# Nanobody mutations against a bacterial VOC domain protein

The target is a bacterial VOC domain-containing protein. Its site combines an exposed loop, neighbouring helices and several strand residues.

Target sequence: MKRQDDQPPQATSGWGWRYHHTGIPTRQKRNGERYLPEFKMYVSGFPESPYGIEWMRFEPGSPISELVQTVPHLAFEVDDLDGALEGKQILTAPCSPSSGVTVAMIIDNGCPIELLEFKRSD

Starting nanobody: EVQLVESGGGLVQPGGSLTLSCAASGSTSSINAYAWYRQAPGKKRELVAGITSDGTTYYADSVKGRFTISRDNAKNSVYLQMNSLRAEDTAVYYCAVGLKGPYMAEHWGQGTLVTVSS

Backbone model:
Amino acid sequence: MKRQDDQPPQATSGWGWRYHHTGIPTRQKRNGERYLPEFKMYVSGFPESPYGIEWMRFEPGSPISELVQTVPHLAFEVDDLDGALEGKQILTAPCSPSSGVTVAMIIDNGCPIELLEFKRSD
Amino acid sequence: EVQLVESGGGLVQPGGSLTLSCAASGSTSSINAYAWYRQAPGKKRELVAGITSDGTTYYADSVKGRFTISRDNAKNSVYLQMNSLRAEDTAVYYCAVGLKGPYMAEHWGQGTLVTVSS
Repeated sequence: MKRQDDQPPQATSGWGWRYHHTGIPTRQKRNGERYLPEFKMYVSGFPESPYGIEWMRFEPGSPISELVQTVPHLAFEVDDLDGALEGKQILTAPCSPSSGVTVAMIIDNGCPIELLEFKRSD
Repeated sequence: EVQLVESGGGLVQPGGSLTLSCAASGSTSSINAYAWYRQAPGKKRELVAGITSDGTTYYADSVKGRFTISRDNAKNSVYLQMNSLRAEDTAVYYCAVGLKGPYMAEHWGQGTLVTVSS
């Protein structure tokens, strides 16, 4: 029996994208949740996870997109967001949620993919 | 709720120019980004240009150097200046807005048609 998935994915092996985190939606309350009122969601787990696993629990009426509320997303750091977006199915156009970072979302294989570009500092 | 109204589409000759406008109204205090998408007949909708709240811009390779996105925060408006137009720029152009972060659903206008033809 021979696996067809024995080669690493192109994003990390060929394009230089670097894994950043995985966001997982859940309906279960978790210890140590932090509430984000503008998003009507709770987050937990990321500060203690060496693998970047963050759990997300959503209240009814949350403004977060349904795909992000229902499907785990992967996030990657990229050096050139404009280049990374070419040819991709865009879920969310570039935005700057905080100083020094620009973020966009694409869709691959039904999964939301977050792309982050951090500004260099000296 | 946010409402978006695009304007400025029309018929133009190759090499000509147009300016598209999009005015946002309603709950606009949370708008974090504006984008222009386009869809030509038989093709998928594509991102053409974007501008973030901190002024960072994005352009698809096919329009770089010809199109310029800009915004007027006081009017909650975004503009797309289109120069050196080509037949392949013919499409319905849609304004979209992103709220506070990339996870939130974008809001879309109804579109404005641009036809480039001699």

Numbering runs sequentially along each chain, without an antibody scheme. All structures and outcomes here are computed, not measured. Every mutation is made in the binder, on the best design so far, called the incumbent.

## The central loop and its flanks

Mutant 1 changes asparagine 32 to histidine, tyrosine 58 to arginine and proline 102 to tyrosine. Predicted effect on the binder's hold: much looser. The incumbent's Pro102 nestles against target Cys95, Pro97, Val103 and Met105, where tyrosine may be too bulky. The mutant has no reliable placement, and no single mutation can be blamed.

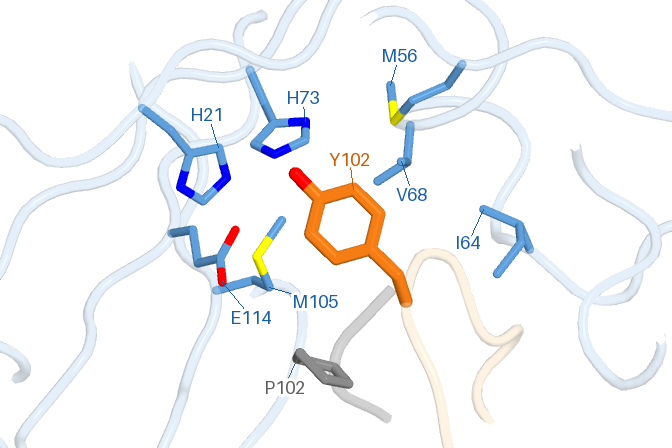
Proline 102 to tyrosine, overlaid on the incumbent's pose near target His73 and Met105, with the old side chain gray, the new orange and target residues blue. These views use one predicted model apiece and draw its polar contacts as dashes; only those that persist from model to model count as bonds in the text.

Compared with the incumbent, mutant 2, carrying aspartate 54 to leucine, proline 102 to isoleucine and alanine 105 to isoleucine, shows a large loss of predicted affinity. Leucine cannot reproduce the aspartate's hydrogen bond to target Ser96, and the isoleucines may crowd the binder's CDR3 loop.

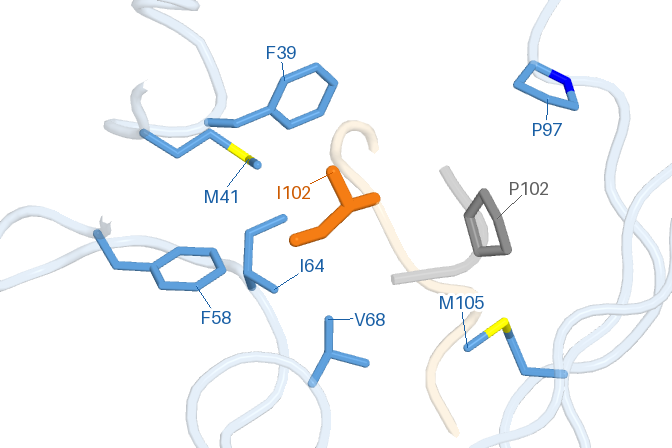
Proline 102 to isoleucine, overlaid near target Pro97 and Met105.

Mutant 3, the threonine 56 to arginine variant, loses much of its predicted affinity. The threonine, in CDR2, only grazes target Thr102 and Lys119, and the mutant cannot be placed confidently, so the contacts leave this loss unexplained.

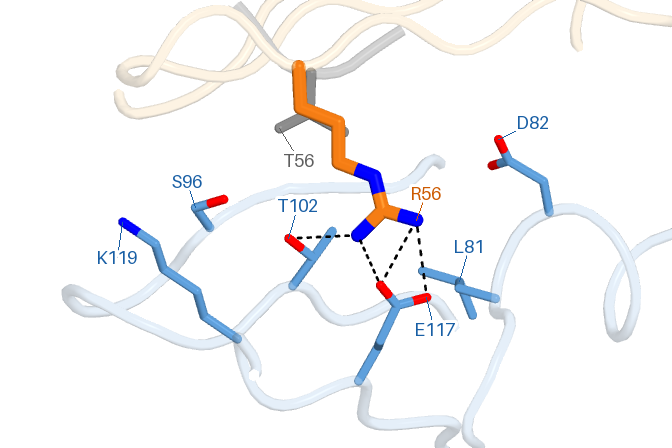
Threonine 56 to arginine near target Asp82, Thr102 and Lys119.

Changing alanine 33 to tyrosine, tyrosine 58 to arginine and lysine 100 to arginine yields mutant 4, predicted to grip far less firmly. Binder Ala33 rests on target Cys95, perhaps leaving little room for a ring. The binder also gives up Tyr58, which lies against target Asp82, Leu85 and Pro94 and hydrogen-bonds to Glu86.

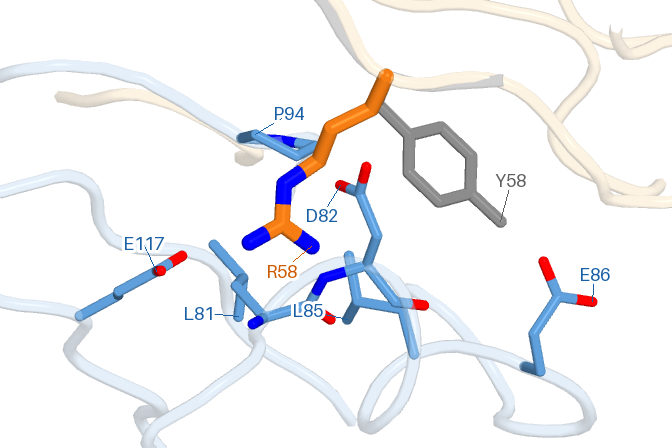
Tyrosine 58 to arginine, overlaid near target Asp82, Leu85 and Glu86.

After tyrosine 58 to glutamate, tyrosine 103 to histidine and alanine 105 to threonine, modelled binding by mutant 5 deteriorates sharply. Binder Tyr103 sits among target Ile64, Val68 and Met105 and hydrogen-bonds to His73 and Glu114. Histidine may not reach those partners, while the new glutamate would face an acidic patch.

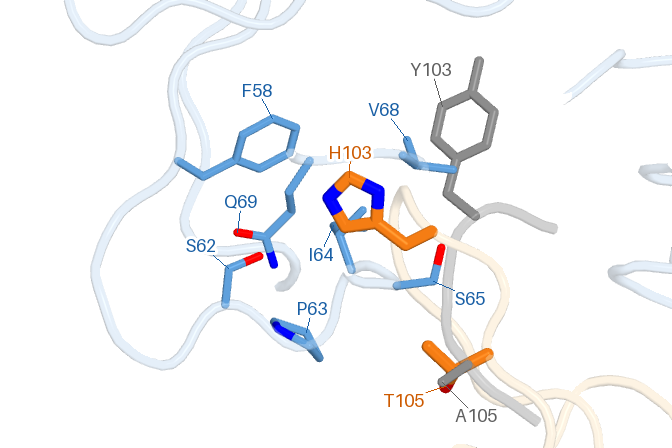
Tyrosine 103 to histidine and alanine 105 to threonine, overlaid near target Ile64, Ser65 and Val68.

Mutant 6 changes threonine 52 to glycine. Predicted effect on the hold: much looser. The threonine leans on target Pro94 and Cys95. Glycine removes that side chain and adds backbone freedom, suggesting that CDR2 needs packing or stiffness here.

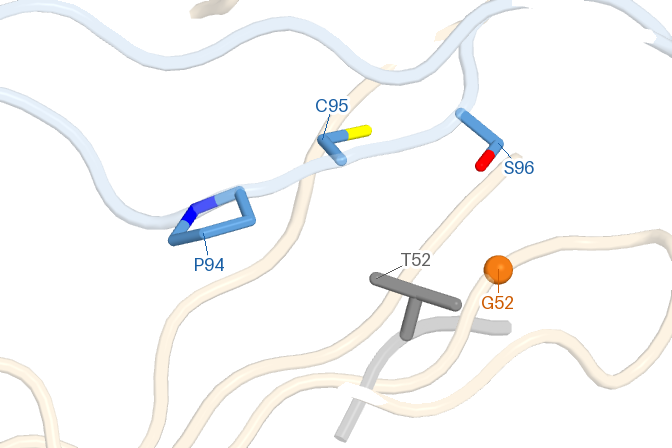
Threonine 52 to glycine beside target Pro94, Cys95 and Ser96.

Against the incumbent, mutant 7, with proline 102 to isoleucine, methionine 104 to phenylalanine and glutamate 106 to asparagine, shows a large drop in computed affinity. Binder Met104 contacts target Phe39 and Pro63, and binder Glu106 hydrogen-bonds to the backbone of target Ala93. Asparagine may fall short of that bond, and losing proline may reshape CDR3.

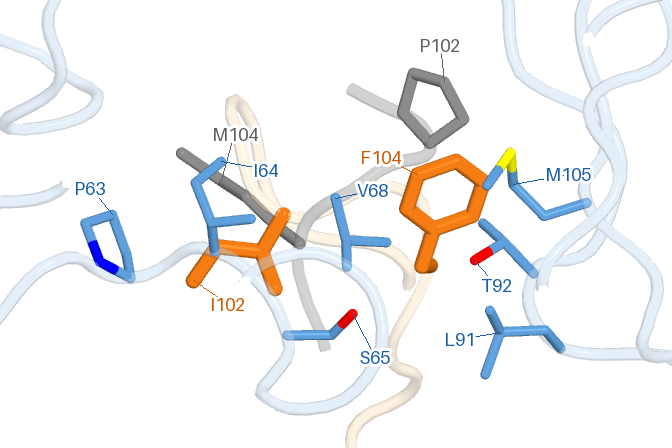
Proline 102 to isoleucine and methionine 104 to phenylalanine, overlaid near target Pro63, Thr92 and Met105.

Mutant 8, combining alanine 33 to serine, threonine 52 to isoleucine and threonine 56 to arginine, gains predicted affinity. Binder Ser33 stays against target Cys95, and the isoleucine extends the packing on target Pro94 and Cys95 to Ser96. The arginine forms salt bridges with target Asp82 and Glu117 and a hydrogen bond with Thr102, although binder Asp54 loses its bond to target Ser96.

The same arginine fares badly alone, so its value appears to depend on one or both companions, perhaps because they help seat CDR2. All three mutations pass into the new incumbent.

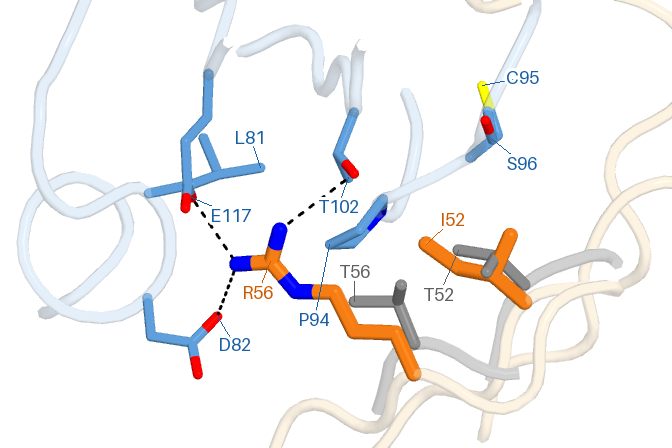
Threonine 52 to isoleucine and threonine 56 to arginine near target Asp82, Pro94 and Glu117.

## The histidine-lined pocket and the acidic patch

Changing arginine 56 to threonine, lysine 100 to tryptophan and proline 102 to serine yields mutant 9, expected to grip far less firmly. This removes the arginine's salt bridges and the lysine's bridge to target Glu38. Serine also offers less nonpolar surface to target Val103 and Met105. Any of these could contribute.

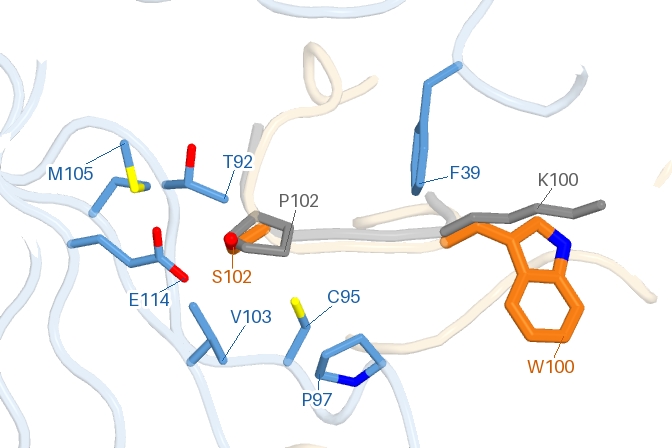
Proline 102 to serine and lysine 100 to tryptophan near target Phe39, Pro97 and Val103.

After glycine 101 to glutamate, tyrosine 103 to lysine and glutamate 106 to lysine, predicted binding by mutant 10 falls steeply. The incumbent's Tyr103 hydrogen-bonds to target His21, His73 and Glu114. Lysine could complement the acid, but probably cannot fill this partly hydrophobic pocket as a ring does.

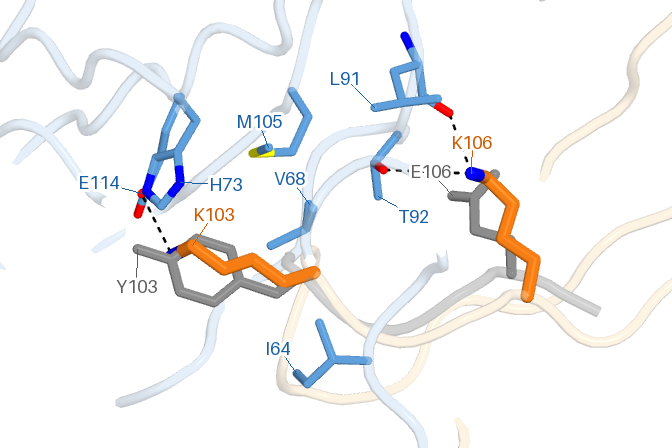
Tyrosine 103 and glutamate 106, each changed to lysine, near target His73, Thr92 and Glu114.

Mutant 11 changes isoleucine 52 to threonine, methionine 104 to tyrosine and glutamate 106 to glutamine. Predicted effect on the hold: far looser. Threonine offers less hydrophobic surface to target Pro94 through Ser96, and tyrosine may fit against target Phe39 and Pro63 less readily than flexible methionine. Without a dependable pose, both explanations remain tentative.

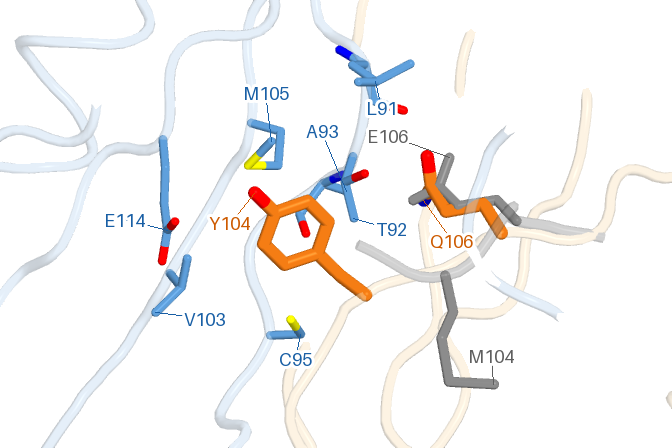
Methionine 104 to tyrosine and glutamate 106 to glutamine, overlaid near target Thr92, Ala93 and Met105.

Relative to the incumbent, mutant 12, carrying threonine 57 to isoleucine, tyrosine 58 to methionine and tyrosine 103 to glutamate, shows a large loss of modelled affinity. The threonine merely brushes target Asp82. Likelier causes are the removal of both aromatic rings and a negative charge brought near target Glu114.

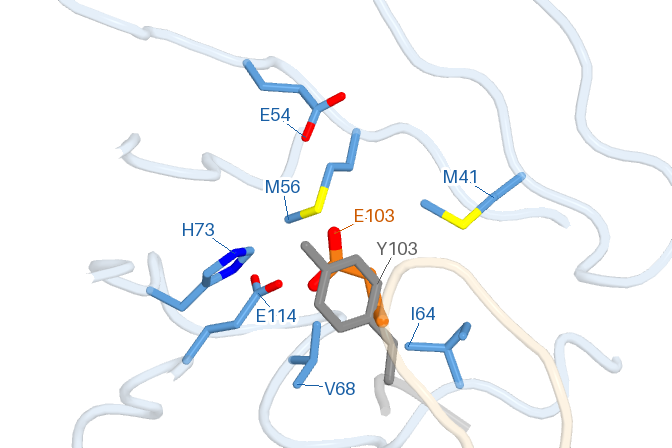
Tyrosine 103 to glutamate among target Ile64, His73 and Glu114.

Mutant 13, the variant with tyrosine 58 to serine, tyrosine 103 to aspartate and methionine 104 to isoleucine, loses predicted affinity heavily. Serine and aspartate can make hydrogen bonds, but presumably lack the tyrosines' reach toward target Glu86 and His73, as well as their broad packing faces.

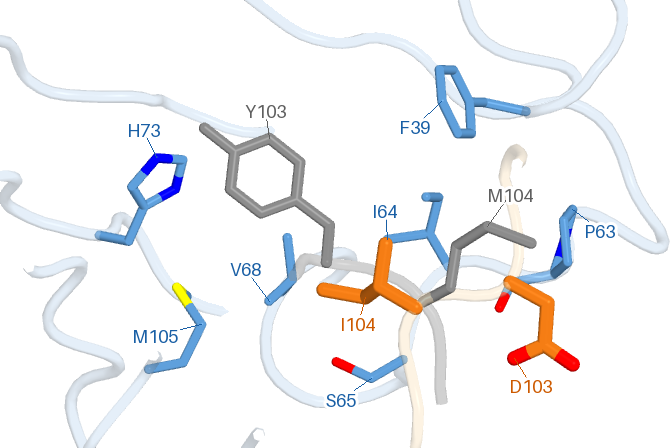
Tyrosine 103 to aspartate and methionine 104 to isoleucine, overlaid near target Phe39, Pro63 and His73.

Changing arginine 56 to lysine, tyrosine 58 to alanine and tyrosine 59 to phenylalanine yields mutant 14, with a far weaker predicted grip. Lysine keeps the charge but may not span target Asp82, Thr102 and Glu117 as arginine's forked tip does. Alanine probably leaves a gap over target Leu85.

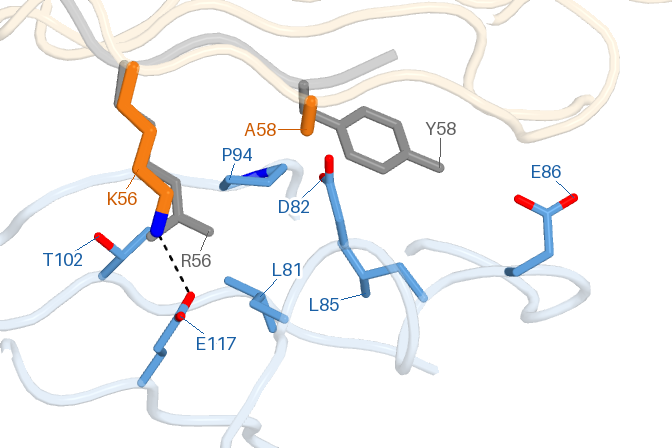
Arginine 56 to lysine and tyrosine 58 to alanine near target Asp82, Leu85 and Glu117.

## The helical edges and the loop between them

After tyrosine 59 to glutamate, glycine 98 to valine and lysine 100 to tyrosine, predicted binding by mutant 15 improves. Where glycine makes no lasting contact, valine rests on target Thr92 and Cys95, plausibly filling a gap. The new tyrosine keeps the lysine's contact with target Phe39 but forfeits the Glu38 salt bridge, and binder position 59 still only skims target Glu86.

Elsewhere, binder Asn32 meets target Cys95, and binder Ser33 hydrogen-bonds to the backbone of target Pro94, which loses its contact with binder Tyr58. No mutation can take sole credit, and all three carry forward.

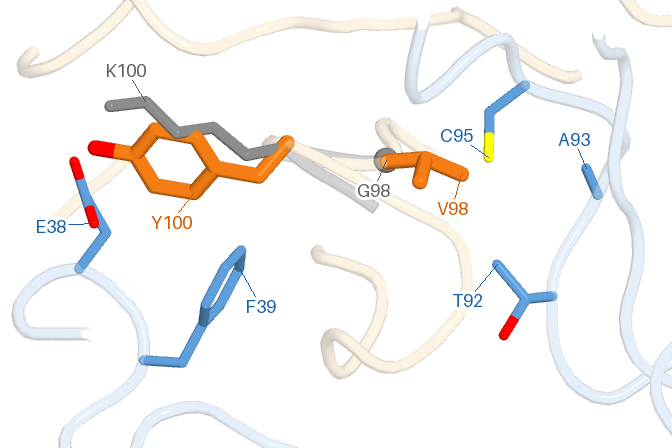
Lysine 100 to tyrosine and glycine 98 to valine near target Phe39, Thr92 and Cys95.

Compared with this incumbent, mutant 16, carrying alanine 35 to lysine, isoleucine 52 to threonine and arginine 56 to histidine, shows a large loss of predicted affinity. The isoleucine and arginine both contact target Thr102, which shorter replacements may miss. Lysine may also be cramped where alanine lightly touches target Ala93.

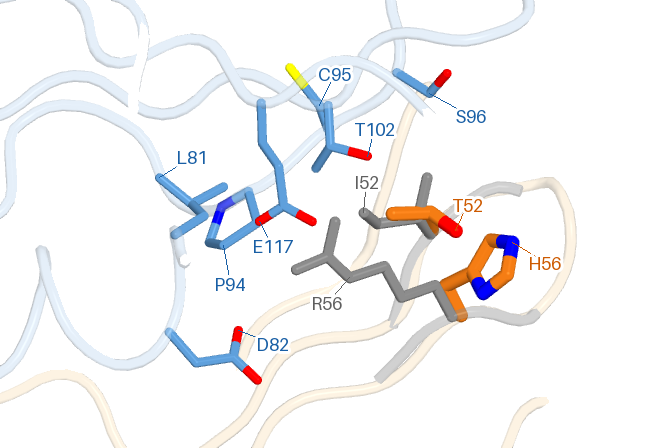
Isoleucine 52 to threonine and arginine 56 to histidine, overlaid near target Pro94, Ser96 and Thr102.

Mutant 17, the tyrosine 100 to lysine variant, gains predicted affinity and becomes the incumbent. Contact shifts from target Phe39 to Glu38, where positive charge plausibly helps, although no salt bridge is modelled. Binder Val98 now reaches target Ala93, and binder Tyr103 gains a backbone hydrogen bond to target Ser65, while binder Ala105 loses one to target Pro63. This reversion suggests that mutant 15 advances despite its new tyrosine.

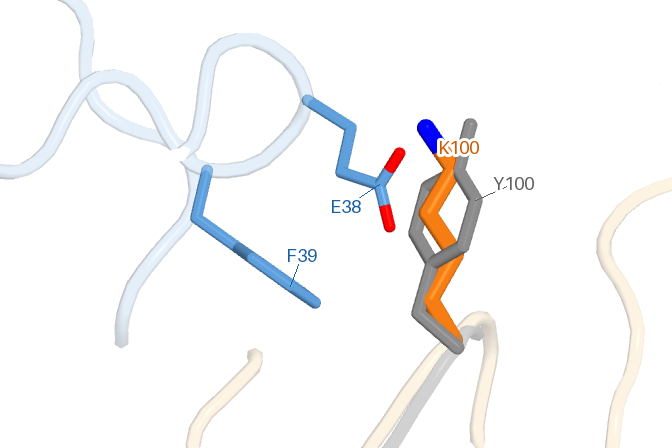
Tyrosine 100 to lysine beside target Glu38 and Phe39.

## The whole interface

Mutant 17 is the best design overall, predicted to bind far better than the start and with a confidently modelled interface. It differs from the start by Ser33, Ile52, Arg56, Glu59 and Val98.

Final nanobody: EVQLVESGGGLVQPGGSLTLSCAASGSTSSINSYAWYRQAPGKKRELVAGIISDGRTYEADSVKGRFTISRDNAKNSVYLQMNSLRAEDTAVYYCAVVLKGPYMAEHWGQGTLVTVSS

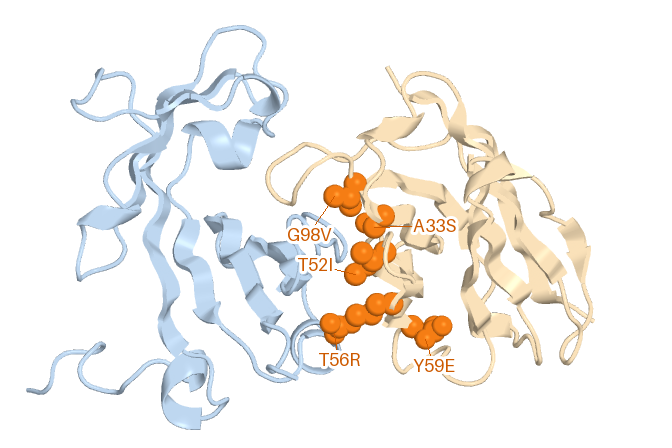
The final complex, with the target pale blue, the binder pale orange and side chains that differ from the start as orange spheres.

The predictions favor a binder that covers the target loop from Ile90 to Pro97 closely. On the binder, that means a small residue at 33, branched hydrophobic residues at 52 and 98, and proline at 102, supported by Tyr37, Leu47 and Glu106. They also favor tyrosines that both pack and hydrogen-bond, at binder position 103 in the histidine-lined pocket and at 58 against target Leu85 and Glu86, with flexible methionine at binder position 104.

Positive side chains suit the acidic edges: lysine at binder position 100, and arginine at 56 when Ser33 and Ile52 accompany it. The clearest things to avoid are glycine at 52, that arginine on its own, and tyrosine in place of Lys100. Every mutant replacing binder Tyr58, Pro102 or Tyr103 is also predicted to bind far worse, though always alongside other mutations, so their individual importance remains an inference.